# A minibinder against a Gemmata carboxypeptidase regulatory-like domain

The surface covered by the binder was made largely of β-strands, some of them rich in glycine, together with a loop carrying exposed hydrophobic and acidic side chains. It belonged to a carboxypeptidase regulatory-like domain-containing protein from Gemmata. Every structure and binding outcome described here was predicted by computation, and none was measured.

Target sequence: MSNRNRMWTRALFAAAVLTSAFLAGCGGTPKAEVTGTVTLDGVPVENGIIQFYPAGGAGQSVGGGIEKGKYKVEASVGEMTVTINASKVVGKHKMFDTKESPEVDTLQELVPDEYNKTSTLKVTFKEGVNENVNFELKSTKKKK

Starting binder, 64 residues: SVTKNMMLQMVYDNVKDYKDKMGKSSEEAIRYLEQNLKELRSMGGAPSDEEIEEFERLFKKELQ

The two are predicted to dock like this:
Amino acid sequence: MSNRNRMWTRALFAAAVLTSAFLAGCGGTPKAEVTGTVTLDGVPVENGIIQFYPAGGAGQSVGGGIEKGKYKVEASVGEMTVTINASKVVGKHKMFDTKESPEVDTLQELVPDEYNKTSTLKVTFKEGVNENVNFELKSTKKKK
Amino acid sequence: SVTKNMMLQMVYDNVKDYKDKMGKSSEEAIRYLEQNLKELRSMGGAPSDEEIEEFERLFKKELQ
């Protein structure tokens, strides 16, 4: 059974509560163009999700896919809390309880909770280009 | 892609928890699904509209 009940519930829930301020889209809201890389134990994250939440709770959260260790997003300016998830394929399962459900990949989370569920990662974006916004993650020490 | 699969599975788990763990009705879960998919469409590298619509169709059948 895949363990699908992780950080995502809280992250999407927070994003879903956002009350749209219709003023944000009229050229008065500065934008940040963000690019960067994500590694886990020095290895580029092949498949992941990165999300940015405004620290003050004002503004819309944003996110994007991480592929081959790279990501690109357009975000608001200011301080952000960052969450990162990374997975590998470990099998297949049916996503829905219906006969017509497709089989989808079963995913194993590779990144410790301290980078998503209980993240304290911060970054601050300026207006315009924010390059080399990189995250070098460490896996949970399980050698114990 | 695996990343798009991750995004869809996040929505699935989020809505299932909302319904099953928080005890919400099917109608409440469907509205929550629709809101989650709106947010998903704004993510970089999101699944296509066609992929999201098929996911939504199947999930609504399960939720009912």
């Amino acid at each position: 059974m895949s363990n699908r009940n992780r950080m995502w519930t809280r992250a999407l829930f927070a994003a879903a509560v956002l009350t749209s301020a219709f003023l944000a889209g009229c050229g008065g809201t500065p934008k940040a163009e963000v690019t960067g890389t994500v590694t886990l134990d020095g290895v580029p994250v092949e498949n992941g999700i990165i999300q940015f939440y405004p620290a003050g709770g004002a503004g819309q959260s944003v996110g994007g896919g991480i592929e081959k260790g790279k990501y690109k997003v357009e975000a608001s300016v200011g301080e952000m809390t960052v969450t990162i998830n990374a997975s590998k394929v470990v099998g297949k399962h049916k996503m829905f309880d219906t006969k017509e459900s497709p089989e989808v990949d079963t995913l194993q989370e590779l990144v410790p909770d301290e980078y998503n569920k209980t993240s304290t990662l911060k970054v601050t974006f300026k207006e315009g280009v924010n390059e080399n916004v990189n995250f070098e993650l460490k896996s949970t020490k399980k050698k114990k | 892609s695996v990343t798009k699969n991750m995004m869809l599975q996040m929505v699935y788990d989020n809505v299932k928890d909302y319904k099953d763990k928080m005890g919400k009705s099917s109608e409440e879960a469907i509205r929550y699904l629709e809101q989650n998919l709106k947010e998903l469409r704004s993510m970089g590298g999101a699944p296509s509209d066609e992929e999201i619509e098929e996911f939504e169709r199947l999930f609504k059948k399960e939720l009912q």

The binder's first helix lay across the target's strands near Asn47, Ile49 and Leu107. A binder loop ran alongside the target's Gly63 and Gly65, and the third helix met the target loop around Phe96. Each round tested a swap in the parent sequence, meaning the best design up to that point.

## Round 1: Gly44Asn

Gly44, in the binder's loop, formed backbone hydrogen bonds with the target's Gly63 and Gly65. Predicted affinity rose when it became asparagine, and the swap entered the parent sequence.

Asn44 kept those bonds and added one to the backbone of the target's Lys72. Asparagine tolerates many of the backbone shapes open to glycine, so it probably supplied an extra polar anchor without straining the loop. Elsewhere, an unfavorable approach between the binder's Glu62 and the target's Asp97 disappeared.

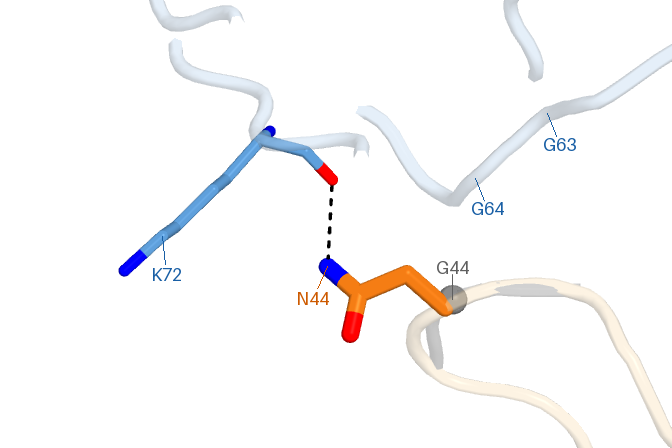
Gly44Asn near the target's Gly63, Gly64 and Lys72, with the old residue in gray, the new one in orange and target residues in blue. Throughout, dashed lines are the polar contacts of just the one model drawn; the description keeps to bonds found in a majority of the models.

## Round 2: Leu8Phe

Leu8, on the binder's first helix, only grazed the target's Met95. Phenylalanine left predicted affinity about where it had been, and the parent sequence kept leucine.

The ring made equally little contact with Met95. This position seemed too peripheral for added bulk to bury useful surface.

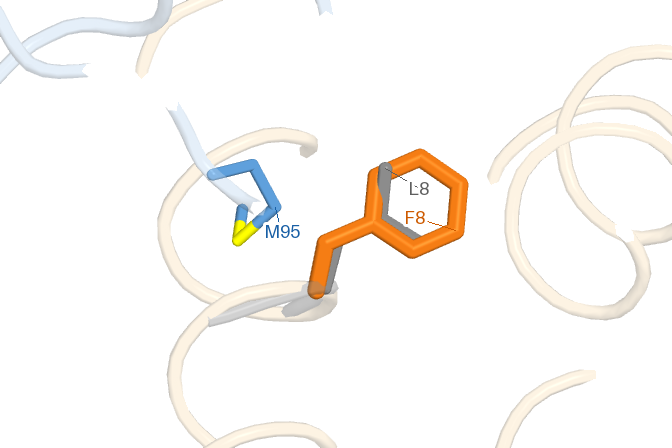
Leu8Phe beside the target's Met95.

## Round 3: Met7Leu

The binder's Met7, also on the first helix, rested against the target's Ile49. With leucine in its place, predicted affinity fell sharply, and the swap was discarded.

Leu7 still touched Ile49, but other binder contacts vanished: Val2 with Val89, Met43 with Gly64, and the hydrogen bond from Thr3 to Asn47. A branched side chain may have fitted less well than flexible methionine and shifted the helix.

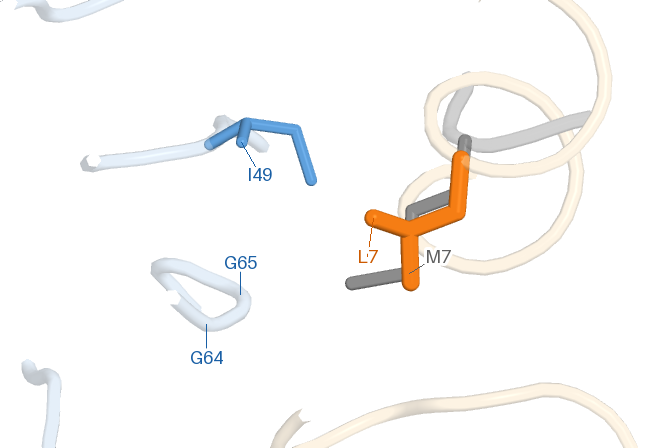
Met7Leu with the target's Ile49, Gly64 and Gly65.

## Round 4: Tyr12Phe

Farther along the first helix, Tyr12 lay against the target's Met95 and Phe96. Removing its hydroxyl made no appreciable difference to predicted affinity, so tyrosine stayed.

Phe12 kept both partners, although the binder's Glu62 lost its side-chain packing against Asp97. The aromatic ring was apparently sufficient for this hydrophobic patch.

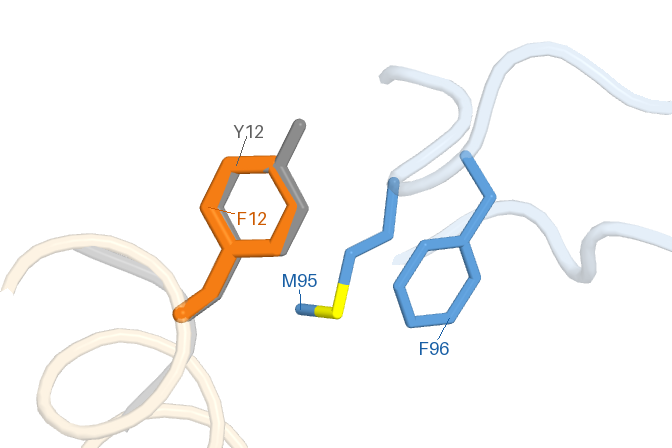
Tyr12Phe against the target's Met95 and Phe96.

## Round 5: Phe59Ala

Phe59, on the binder's third helix, made contact with the target's Phe96. Predicted affinity fell with alanine, which was not retained.

Ala59 remained in contact with Phe96, but a methyl group presumably covered much less of the ring. The binder's Glu62 also moved close to the like-charged Asp97 again, and its Asn5 lost a hydrogen bond to the backbone of Asp105.

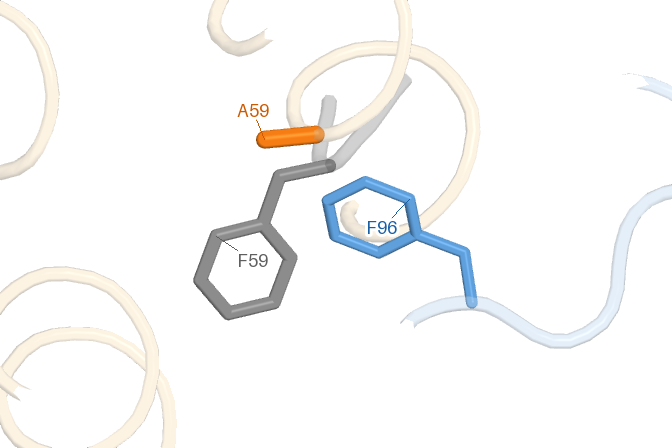
Phe59Ala next to the target's Phe96.

## Round 6: Val2Tyr

Near the binder's amino terminus, Val2 touched the target's Asn47 and Val89. The swap to tyrosine lowered predicted affinity, leaving the parent sequence as it was.

Tyr2 nevertheless reached farther, adding contacts with Ser87 and Leu107 and hydrogen bonds involving Asn47 and the backbone of Ser87. The binder's Ser1 gained bonds to Asn47 and Glu67, while Thr3 left Gly65 and Glu62 lost packing against Asp97. These contacts did not readily explain the decline, and they showed that a busier interface need not be predicted to bind better.

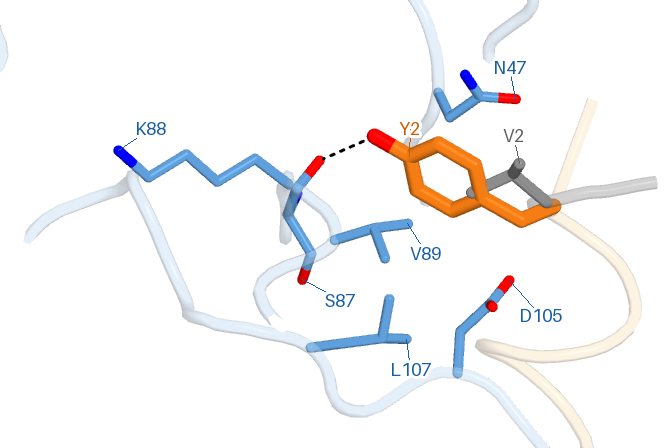
Val2Tyr among the target's Asn47, Ser87, Lys88, Val89, Asp105 and Leu107.

## Round 7: Gln9Arg

Gln9, on the first helix, lay against the target's Met95 and Leu107 and hydrogen-bonded to the backbone of Asp105. Arginine brought a fall in predicted affinity and was set aside.

Arg9 lost the hydrogen bond and merely brushed the hydrophobic residues, and the binder's Met43 parted from Gly64. The longer, charged side chain probably could not settle into the space that glutamine had filled.

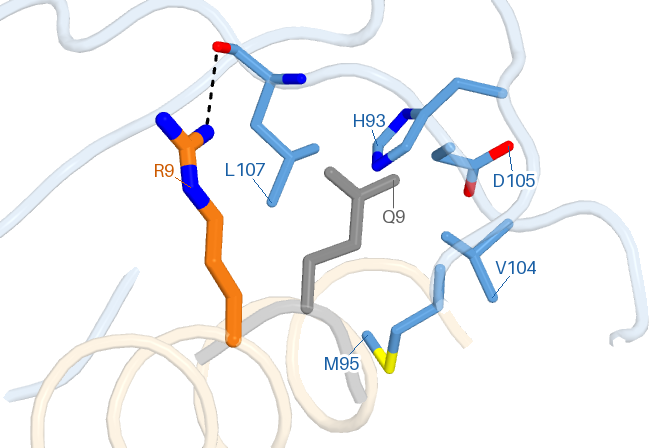
Gln9Arg near the target's His93, Met95, Val104, Asp105 and Leu107.

## Round 8: Phe59Leu

The binder's Phe59, neighbor to the target's Phe96, was next exchanged for leucine. Predicted affinity dropped, and phenylalanine remained.

Leu59 still met Phe96, while the binder lost the Thr3 bond to Asn47 and the Glu62 packing against Asp97. Hydrophobicity alone seemed insufficient, perhaps because leucine, like alanine, had less reach than the original ring.

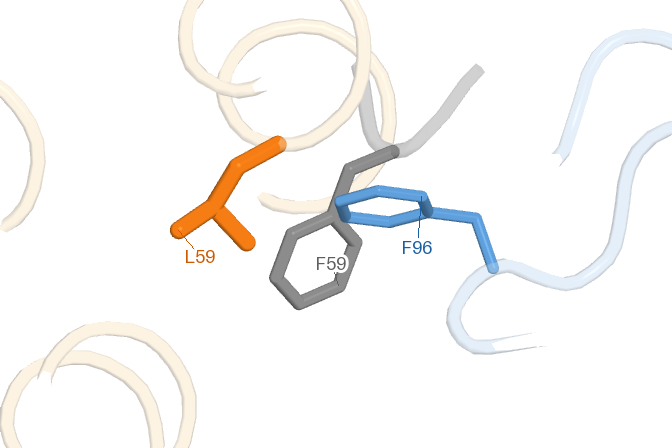
Phe59Leu beside the target's Phe96.

## Round 9: Glu62Lys

Glu62, near the end of the third helix, touched the target's Asp97 and hydrogen-bonded to its backbone. Reversing the charge reduced predicted affinity, so the swap went no further.

Lys62 formed no salt bridge with Asp97 and lay against Phe96 instead. The binder's Thr3 bond to Asn47 and Met43 contact with Gly64 were also lost. Glutamate can accept a hydrogen bond from a backbone amide and lysine cannot, which may have mattered more than the charge of the nearby aspartate.

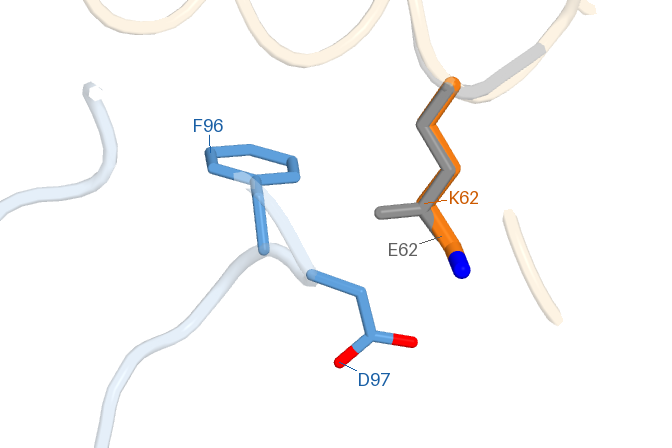
Glu62Lys with the target's Phe96 and Asp97, the old binder overlaid on the new pose.

## Round 10: Met7Tyr

In this round tyrosine replaced the binder's Met7, a partner of the target's Ile49. The result was a fall in predicted affinity, and methionine was kept.

Tyr7 maintained contact with Ile49, but as with leucine, the binder's Val2 separated from Val89 and Met43 from Gly64. The shared losses suggested that this spot favored a slender, flexible chain. The contacts did not make clear why leucine had cost more than the larger ring.

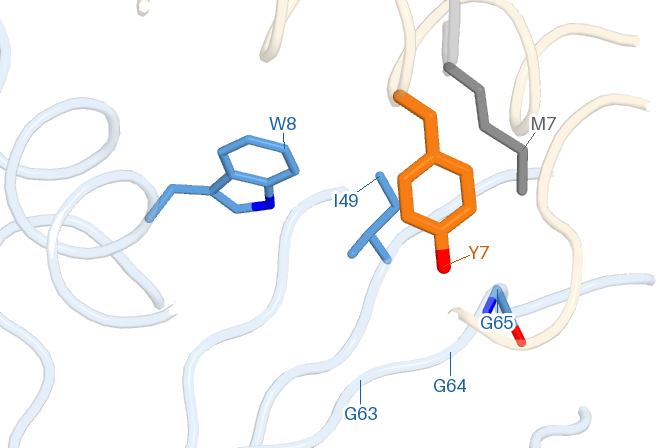
Met7Tyr with the target's Trp8, Ile49, Gly63, Gly64 and Gly65.

## Round 11: Gln9Tyr

The binder's Gln9, which touched the target's Met95 and Leu107 and bonded to the Asp105 backbone, was changed to tyrosine. Predicted affinity declined, and the parent sequence was unchanged.

Tyr9 preserved all those interactions and added packing and a hydrogen bond with His93. The only contact lost was that of the binder's Glu62 against Asp97, leaving the outcome poorly explained. Both arginine and tyrosine exceed glutamine in size, so crowding was a possible common cause.

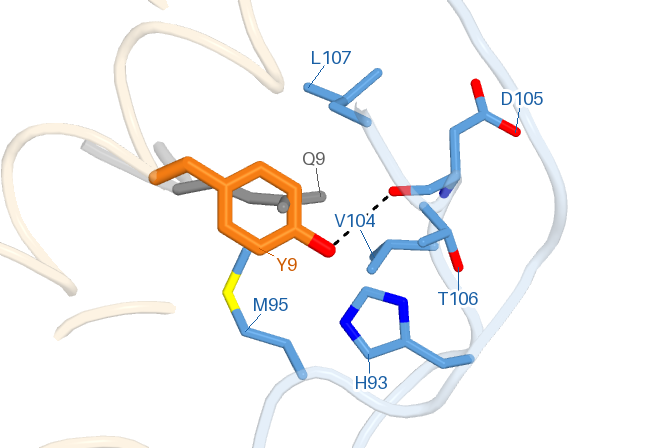
Gln9Tyr among the target's His93, Met95, Val104, Asp105, Thr106 and Leu107.

## Round 12: Asn44Trp

The binder's Asn44 paired through its backbone with the target's Gly63 and Gly65 and also bonded to the Lys72 backbone. Tryptophan caused predicted affinity to fall and was not adopted.

Trp44 retained the backbone pairing but traded the Lys72 bond for contact with Val73. The added hydrophobic surface apparently did not make up for the small polar anchor.

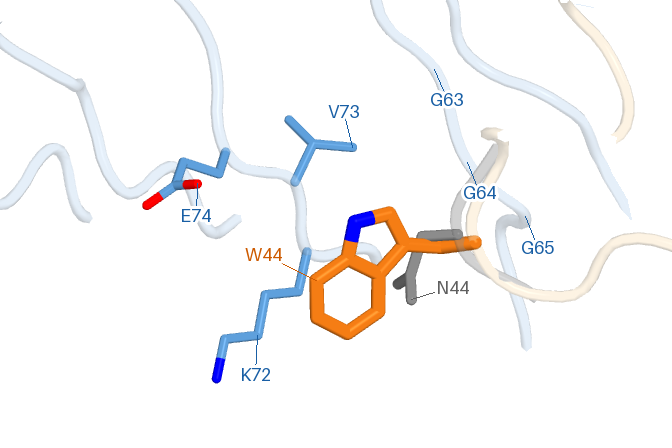
Asn44Trp near the target's Gly63, Gly64, Gly65, Lys72, Val73 and Glu74.

## Round 13: Met6Ile

Met6, on the first helix, nestled among the target's Asn47, Gly48, Ile49, Asn85, Ala86, Ser87 and Leu107. With isoleucine there, predicted affinity went down, and the swap was dropped.

Ile6 no longer reached Gly48, Asn85 or Ala86. The binder also lost the Thr3 bond to Asn47 and the Glu62 packing against Asp97. Isoleucine is shorter than methionine and branches close to the backbone, so it likely left part of this pocket empty.

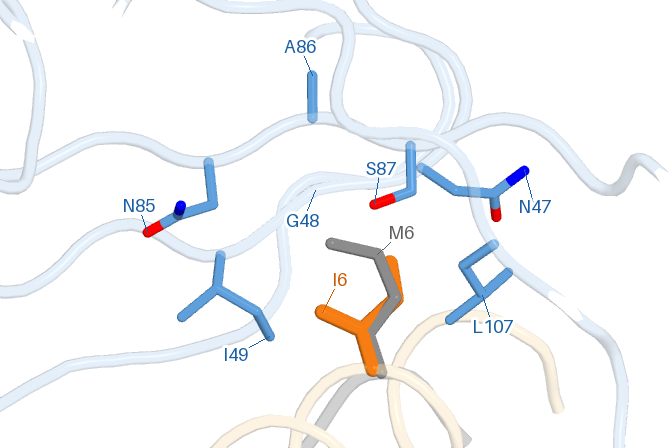
Met6Ile with the target's Asn47, Gly48, Ile49, Asn85, Ala86, Ser87 and Leu107.

## Round 14: Thr3Gly

The binder's Thr3 hydrogen-bonded to the target's Asn47 and the backbone of Ile66, and touched Gly65 and Glu67. A steep fall in predicted affinity followed its replacement by glycine, so threonine stayed.

Gly3 made only faint contact with Asn47, and the binder's Met43 and Glu62 lost packing against Gly64 and Asp97, respectively. Glycine may also have loosened the start of the helix. Since packing and hydrogen bonds disappeared together, this swap could not separate their contributions.

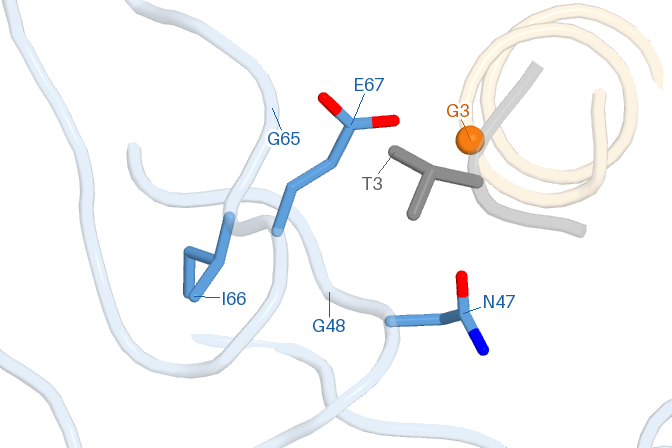
Thr3Gly near the target's Asn47, Gly48, Gly65, Ile66 and Glu67.

## Round 15: Met6Thr

Threonine was then substituted for the binder's Met6, in the pocket lined by the target's Asn47 to Ile49, Asn85 to Ser87, and Leu107. Predicted affinity fell heavily, and the parent sequence retained methionine.

Thr6 touched only Ile49 and Leu107, and a new bond from the binder's Tyr12 to the Met95 backbone did not compensate. From methionine through isoleucine to threonine, predicted binding weakened as the side chain covered less of the pocket, suggesting a need for length and nonpolar surface.

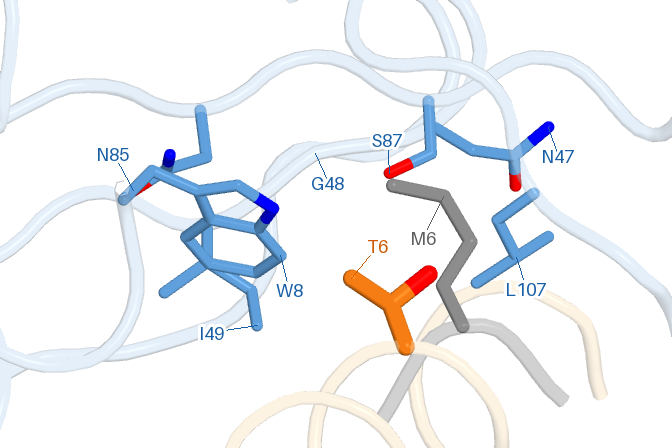
Met6Thr with the target's Trp8, Asn47, Gly48, Ile49, Asn85, Ser87 and Leu107.

## Round 16: Asn5Gln

Asn5, on the first helix, hydrogen-bonded to the backbone of the target's Asp105. Lengthening it to glutamine raised predicted affinity, and the swap joined Gly44Asn in the parent sequence.

Gln5 gave up that bond and lay against Val104, while the binder's Leu58 lost contact with Glu100. The extra methylene may have made nonpolar contact worth more than the old bond. Glutamine also suits helices better than asparagine does, offering another possible explanation.

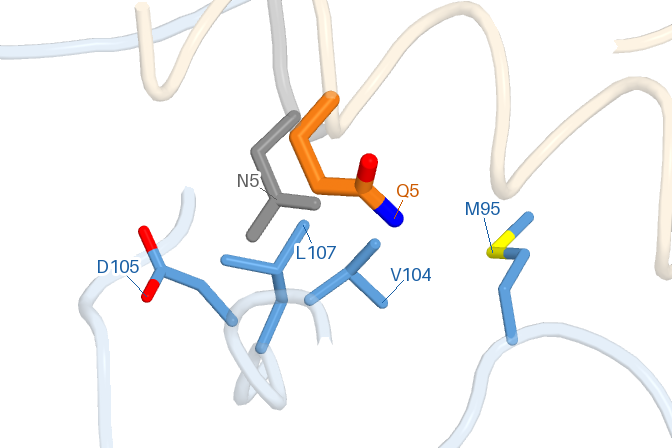
Asn5Gln near the target's Met95, Val104, Asp105 and Leu107.

## Round 17: Phe59Met

In the updated parent sequence, Phe59 still touched the target's Phe96. Predicted affinity held roughly steady with methionine, and phenylalanine was left in place.

Met59 kept the Phe96 contact. The binder's Arg57 gained a salt bridge with Glu100, while Leu58 lost packing against Pro102 and Glu62 against Asp97. An aromatic ring thus appeared dispensable, with methionine perhaps providing the reach that alanine and leucine had lacked in the earlier parent sequence.

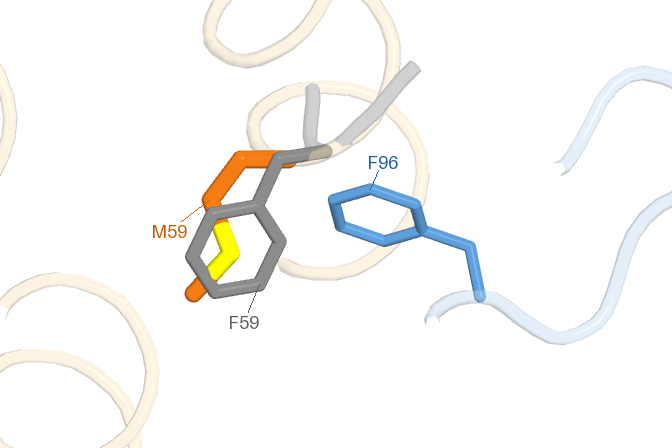
Phe59Met against the target's Phe96.

## Round 18: Thr3Val

The binder's Thr3 now hydrogen-bonded to the target's Asn47, Glu67 and the Ile66 backbone, and also rested against Glu67. Valine produced no clear change in predicted affinity and was not carried forward.

Val3 lay against Asn47 and Glu67 without any of those bonds. Valine has nearly the shape of threonine, so this result, taken with the glycine swap, suggested that filling the space mattered more than the hydroxyl.

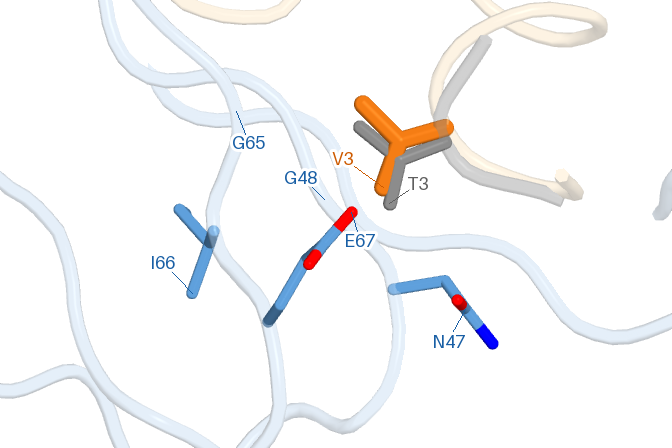
Thr3Val with the target's Asn47, Gly48, Gly65, Ile66 and Glu67.

## The resulting design

The best design carried Asn5Gln/Gly44Asn. Its predicted affinity was far above that of the starting binder, and its interface was modelled with confidence.

Final binder sequence: SVTKQMMLQMVYDNVKDYKDKMGKSSEEAIRYLEQNLKELRSMNGAPSDEEIEEFERLFKKELQ

Its model also showed contacts with a helix of the target. The binder's Val11 and Met43 touched Phe13, Glu39 touched Val17, and Asp17 formed a salt bridge with Arg10, though no round tested their importance.

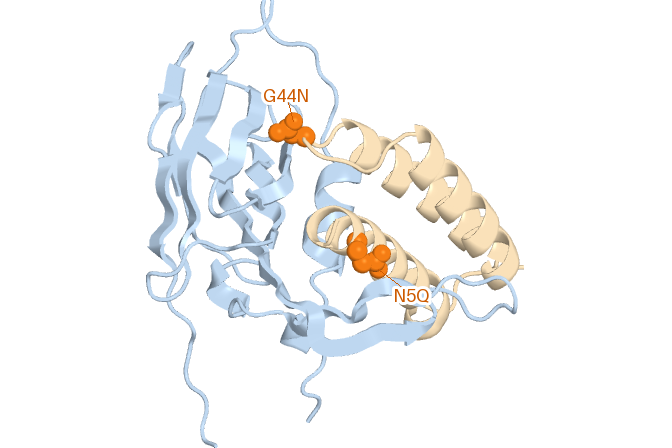
The whole final complex, with the target in pale blue, the binder in pale orange and the side chains that differ from the start as orange spheres.

## What the predictions favor

On the target's strands, the predictions favored long, unbranched methionines at binder positions 6 and 7, the former filling the pocket between Asn47, Ile49, Ser87 and Leu107 and the latter resting on Ile49. Position 3 called for a small branched side chain, either threonine or valine. Glutamine was preferred at position 5, beside Val104, and at position 9, where it bonded to the Asp105 backbone. In the binder's loop, asparagine at position 44 combined backbone pairing to Gly63 and Gly65 with a bond to Lys72.

Around the target's Phe96, the models accepted either tyrosine or phenylalanine at binder position 12 and favored a long hydrophobic residue, phenylalanine or methionine, at 59. Glutamate at 62, bonded to the Asp97 backbone, was preferred to lysine.

The predictions argued most strongly against threonine at binder position 6, leucine at 7 and glycine at 3. They also disfavored smaller side chains at 59 and larger ones at 2, 7, 9 and 44, even where the added bulk made new contacts.